Biochemist: The target is threonine dehydratase from Bacillaceae, and the binder is a nanobody.

Target sequence: MEYLLKSKSSAIPCLIEADPGSNLYMIRSADTSGQGFNTKEELIQWVEENWNPEDFEDPEELKQAIRRISAD

Starting nanobody: QVQLAETGGGLVQPGGARTLSCAASESIASFIAIGWYRQAPGKPRELVAEIDSGGTITYGDSLKGRFTISRDNAANTVNLQMNNLAPEDTALYYCNAEVLRGYFELEYWGQGTQVTVSS

Where do they meet?

Structural biologist: On a mostly helical surface of the target, from Glu41 to Ala71. All structures and binding effects here are predicted, not measured. Numbering is sequential along each chain, with no antibody scheme.

The nanobody mainly uses its CDR3 loop. Its Phe104 nestles among the target's Val47, Glu48, Pro53, Leu62, Lys63 and Ile66, with Tyr103 and Leu106 packing nearby. Its Glu98, Glu105 and Glu107 form salt bridges to target Arg67. From the framework, Gln1 touches target Glu41 and Trp109 touches target Ala71.

Biochemist: What does Leu106Ser do to the nanobody?

Structural biologist: Predicted affinity is far lower. Leu106 lies against the target's Ile44 and Ser70, and with serine the model finds no reliable binding arrangement. A small polar side chain probably cannot cover the hydrophobic isoleucine as leucine does.

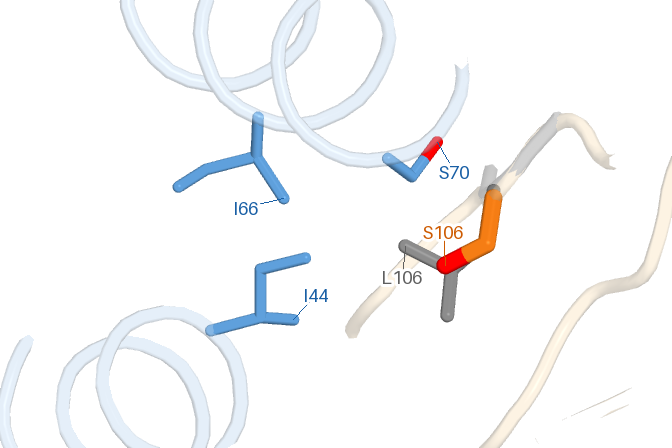
Leu106Ser on the earlier pose, with the old side chain gray, the new one orange, and target Ile44, Ile66 and Ser70 blue. Only one of the repeated predictions is pictured each time, with dashes for its possible hydrogen bonds; some don't hold up in repeat predictions, and the text doesn't count them.

Biochemist: And Tyr103Ala/Leu106Gln?

Structural biologist: This mutant ranks far below the start and cannot be placed with confidence. Alanine removes the ring that rests on target Asn52 and Pro53, while glutamine brings a polar amide to the Ile44 patch. Either substitution could be responsible.

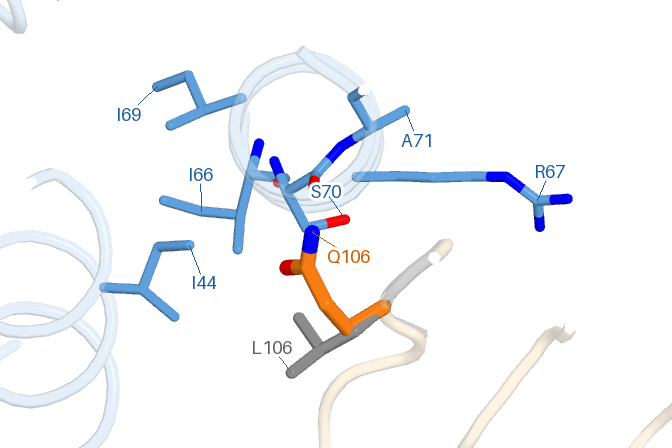
Leu106Gln overlaid on the earlier pose, near target Ile44, Ile66 and Ser70.

Biochemist: What about Tyr103Trp?

Structural biologist: It is expected to reduce affinity sharply. Tyrosine's packing on target Asn52 and Pro53 gives way to an uncertain pose. Being aromatic is apparently not enough, and the broader indole may fit this spot poorly.

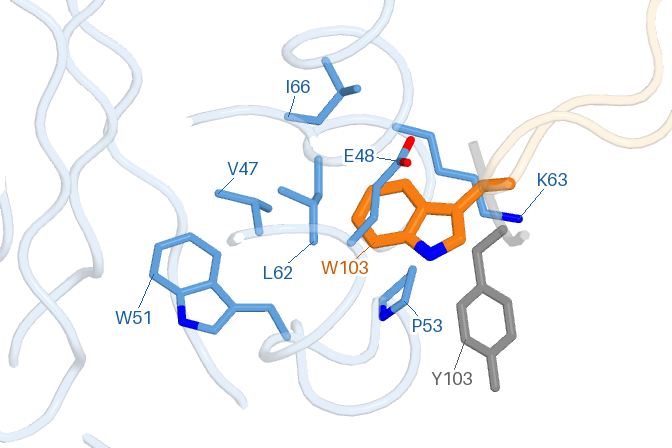
Tyr103Trp with target Glu48, Trp51 and Pro53 among the surrounding residues.

Biochemist: How does Tyr103Arg/Tyr108Glu fare?

Structural biologist: It ranks about level with the start, which remains the running best. Arg103 packs against target Glu49, Trp51 and Asn52 and hydrogen-bonds to the backbones of Glu48 and Glu49. Where Tyr108 only grazes target Ser70, Glu108 forms a salt bridge with Arg67.

The pose also shifts. The nanobody's Glu105 and Leu106 reach target Lys63, but Glu98 and Glu105 lose their bridges to Arg67, and Gln1 leaves target Glu41. The gains and losses may simply cancel.

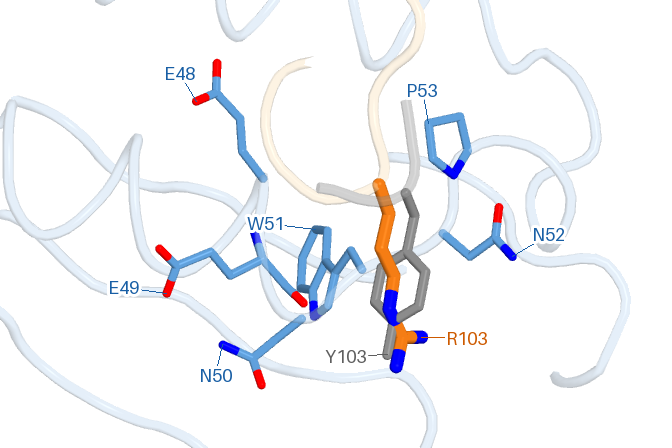
Tyr103Arg, with the old binder laid onto the new pose, beside target Glu48, Glu49, Trp51 and Asn52.

Biochemist: What happens with Tyr108Pro?

Structural biologist: By the model, it is much less likely to bind. Tyr108 hardly meets target Ser70, so lost contact does not explain why no dependable pose emerges. Proline restricts the backbone and lacks an amide hydrogen, which may distort the end of CDR3.

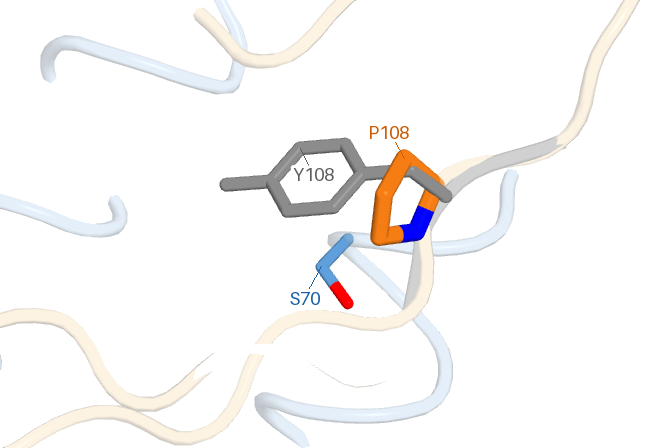
Tyr108Pro superimposed on the earlier pose, next to target Ser70.

Biochemist: And Arg101Ser/Gly102Arg?

Structural biologist: That pair is expected to enhance affinity, and it becomes the running best. The original residues only brush target Glu48. Now Ser101 hydrogen-bonds to that glutamate, and Arg102 to its backbone. Moving the positive charge along the loop may also suit the target's acidic Glu48 and Glu49, though neither substitution can take the credit alone.

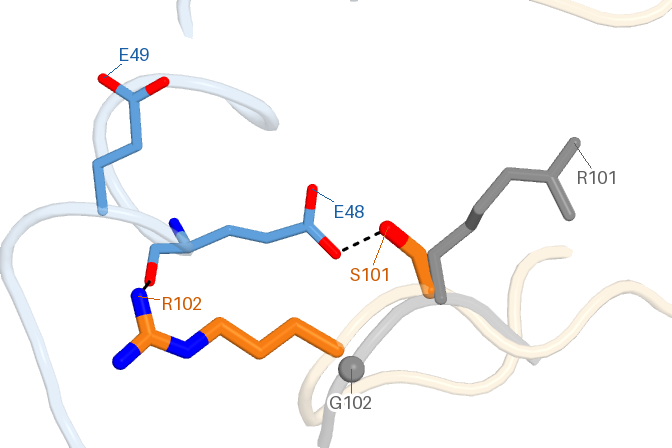
Arg101Ser/Gly102Arg beside target Glu48 and Glu49.

Biochemist: On that background, what does Ser101His/Tyr103Trp do?

Structural biologist: It ranks far lower. It replaces both the serine bonded to target Glu48 and the tyrosine resting on Asn52 and Pro53, and the docking becomes uncertain. Tyr103Trp is already damaging alone in the starting design, so histidine's share is unknown.

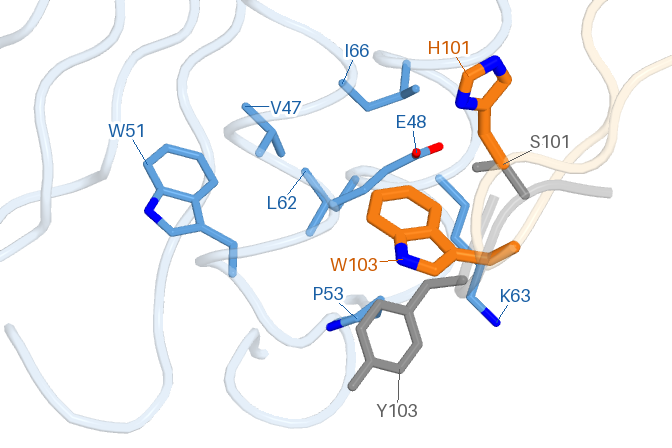
Ser101His/Tyr103Trp with target residues including Glu48, Trp51 and Pro53.

Biochemist: What about Leu106Ile?

Structural biologist: Predicted affinity is lower. Isoleucine still touches target Ile44 and Ser70, while nanobody Tyr103 gains a hydrogen bond to Asn52 and Glu107 gains packing on Ser70. However, target Ala71 loses its backbone hydrogen bond with Glu107 and its contact with Trp109. Branching close to the backbone may nudge this end of the loop out of place.

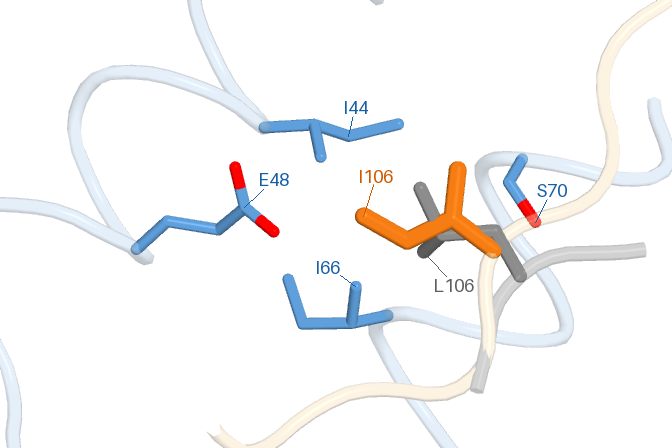
Leu106Ile among target Ile44, Glu48, Ile66 and Ser70.

Biochemist: How does Ser101Trp/Phe104Val compare?

Structural biologist: It is expected to hurt badly, and no convincing complex forms in the model. Valine probably cannot fill phenylalanine's space among target Val47, Leu62 and Ile66, and tryptophan puts bulk where serine bonds to Glu48. Their effects cannot be separated.

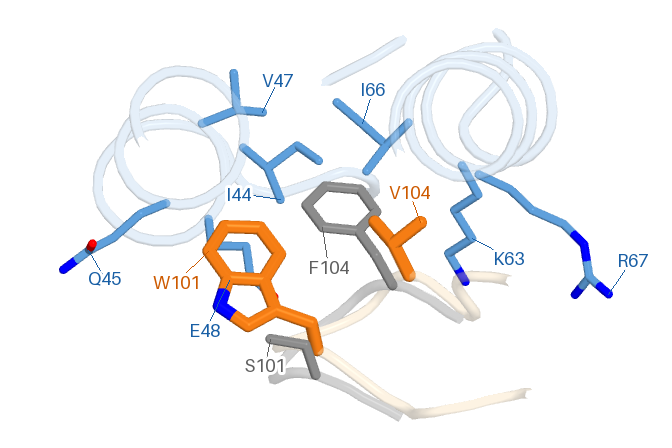
Ser101Trp/Phe104Val on the earlier pose, near target Val47, Glu48, Lys63 and Ile66.

Biochemist: And Phe104Trp?

Structural biologist: This mutant ranks far below the running best, with no trustworthy pose. Phenylalanine sits in a largely hydrophobic pocket that includes target Val47, Pro53, Leu62 and Ile66. I infer that the pocket has little room for a larger ring system.

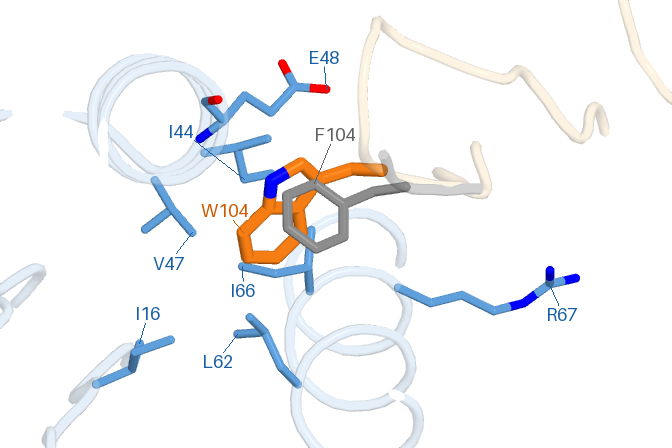
Phe104Trp overlaid on the earlier pose, among target Val47, Glu48, Leu62 and Ile66.

Biochemist: What does Tyr103Lys give?

Structural biologist: A nanobody much less likely to bind, by the model. Without the ring against target Asn52 and Pro53, its placement is unresolved. Positive charge alone therefore seems not to explain why arginine is tolerated. Arginine's flat guanidinium group, or the accompanying Tyr108Glu, may make the difference.

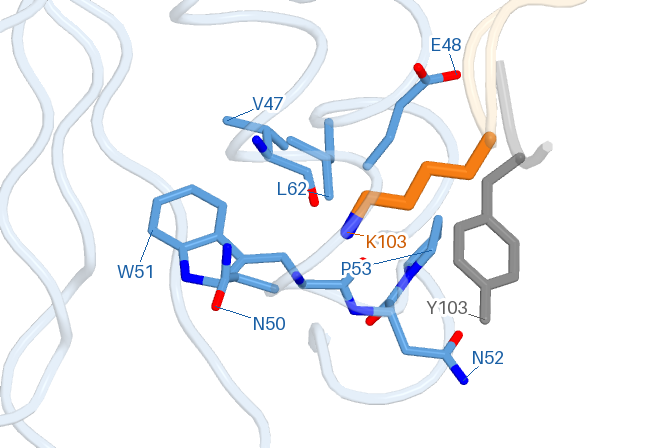
Tyr103Lys on the earlier pose, beside target Trp51, Asn52 and Pro53.

Biochemist: What is the effect of Glu107Thr?

Structural biologist: Predicted affinity falls steeply. Threonine keeps the backbone hydrogen bond to target Ser70 and the packing on Ala71, but loses the salt bridge to Arg67 and the backbone bond with Ala71. Nanobody Glu98 also lets go of Arg67, and Trp109 of Ala71, suggesting that this whole edge loosens.

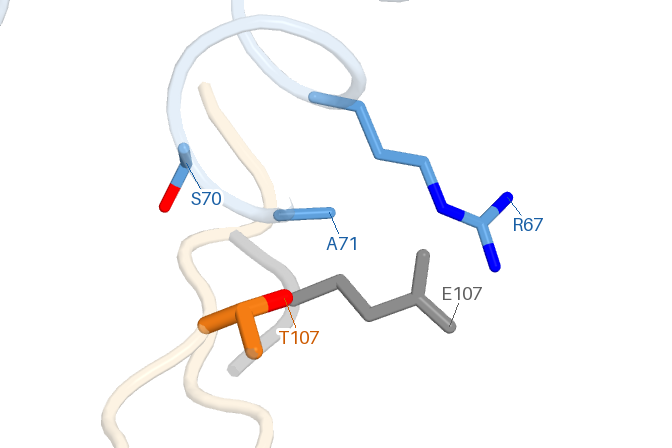
Glu107Thr facing target Arg67, Ser70 and Ala71.

Biochemist: And Glu107Asp/Tyr108Ala?

Structural biologist: It ranks lower. Aspartate retains the bridge to target Arg67, the bond to Ser70 and the packing on Ala71, but not the backbone bond with Ala71. Ala108 makes no lasting contact. Further along, a hydrogen bond to target Glu48 is lost from Arg102 and gained by Tyr103. The shorter acid may fit less well, though the alanine could contribute.

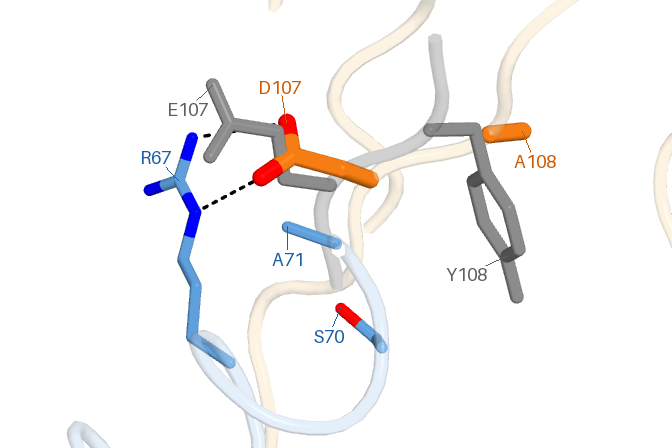
Glu107Asp/Tyr108Ala near target Arg67, Ser70 and Ala71.

Biochemist: How about Tyr103Ile/Glu107Asp?

Structural biologist: That is expected to reduce affinity greatly, and the model cannot settle on a pose. Since the previous mutant still docks with Asp107, suspicion falls on losing tyrosine's contact with target Asn52 and Pro53, although this pair does not isolate it.

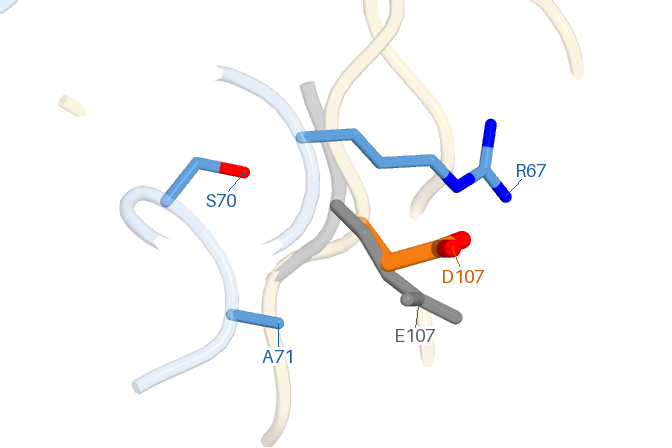
Glu107Asp superimposed on the earlier pose, with target Arg67, Ser70 and Ala71.

Biochemist: What does Arg102Glu do?

Structural biologist: By the model, binding becomes far less likely. Arg102 hydrogen-bonds to the backbone of target Glu48, whereas the mutant has no well-defined placement. Glutamate's side chain cannot donate such a bond, and the target's Glu48 and Glu49 probably repel it.

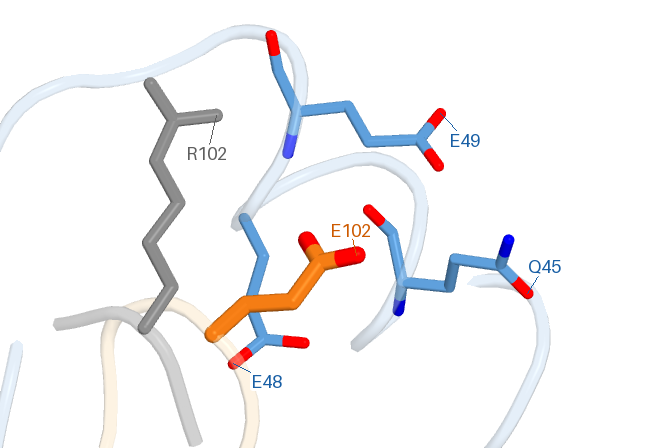
Arg102Glu on the earlier pose, near target Gln45, Glu48 and Glu49.

Biochemist: And Tyr108Ser?

Structural biologist: It ranks higher and joins Ser101 and Arg102 in the running best. Tyrosine only skims target Ser70, and serine has no persistent target contact. Nanobody Gln1 moves from target Glu41 to a hydrogen bond with the Ser70 backbone, while Arg102 loses its bond to Glu48 and Glu107 its bridge to Arg67. These contacts do not explain the gain.

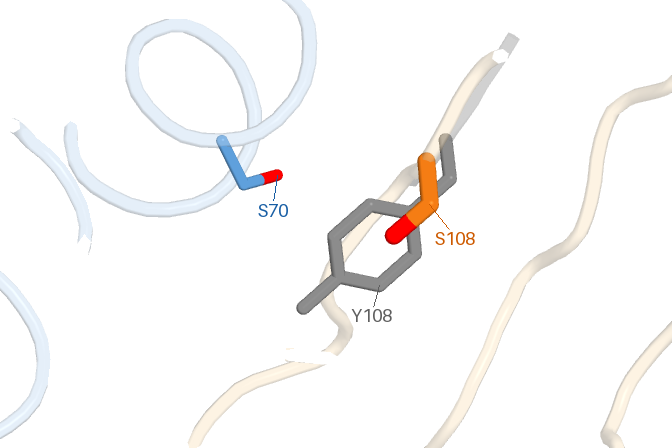
Tyr108Ser beside target Ser70.

Biochemist: From there, what does Glu107Val do?

Structural biologist: It is expected to help, and it is carried forward. Valine keeps the backbone hydrogen bond to target Ser70 and the packing on Ala71, and adds packing against Arg67. Nanobody Trp109 gains a hydrogen bond to the Ala71 backbone, although Gln1 loses its bond to Ser70 and Glu105 its bridge to Arg67.

With Ser108 present, Glu107 already lacks its salt bridge, so a nonpolar group against the arginine may be a good trade. Similarly shaped threonine is more polar and replaces a glutamate that still has its bridge. Either difference could explain the opposite outcomes.

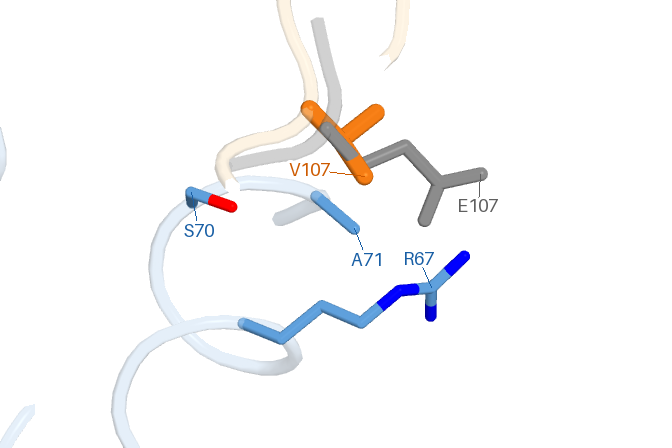
Glu107Val facing target Arg67, Ser70 and Ala71.

Biochemist: Which design is best overall?

Structural biologist: The one carrying Arg101Ser/Gly102Arg/Glu107Val/Tyr108Ser. Its predicted affinity is far higher than the start's, and its interface is modelled with confidence. In that complex, Arg102 again bonds to the backbone of target Glu48, and Gln1 is back against target Glu41.

Final nanobody: QVQLAETGGGLVQPGGARTLSCAASESIASFIAIGWYRQAPGKPRELVAEIDSGGTITYGDSLKGRFTISRDNAANTVNLQMNNLAPEDTALYYCNAEVLSRYFELVSWGQGTQVTVSS

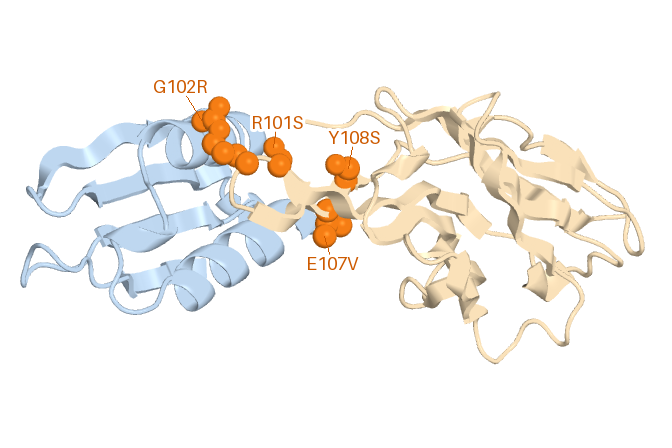
The whole final complex, with the target pale blue, the nanobody pale orange and the side chains that differ from the start as orange spheres.

Biochemist: So what does this target want from a binder?

Structural biologist: The predictions favor a closely fitted hydrophobic core: Phe104 in the target pocket around Val47, Leu62 and Ile66, Leu106 against Ile44, and Tyr103 over Asn52 and Pro53. On one side, they favor the hydrogen-bond donors Ser101 and Arg102 facing target Glu48. On the other, they favor Glu98 paired with target Arg67, a small serine at 108 and, alongside that serine, valine at 107 against Arg67 and Ala71.

They disfavor tryptophan at 103 or 104, lysine at 103, serine or isoleucine at 106, glutamate at 102 and proline at 108. Threonine at 107 is also disfavored, at least while the glutamate it replaces still pairs with target Arg67.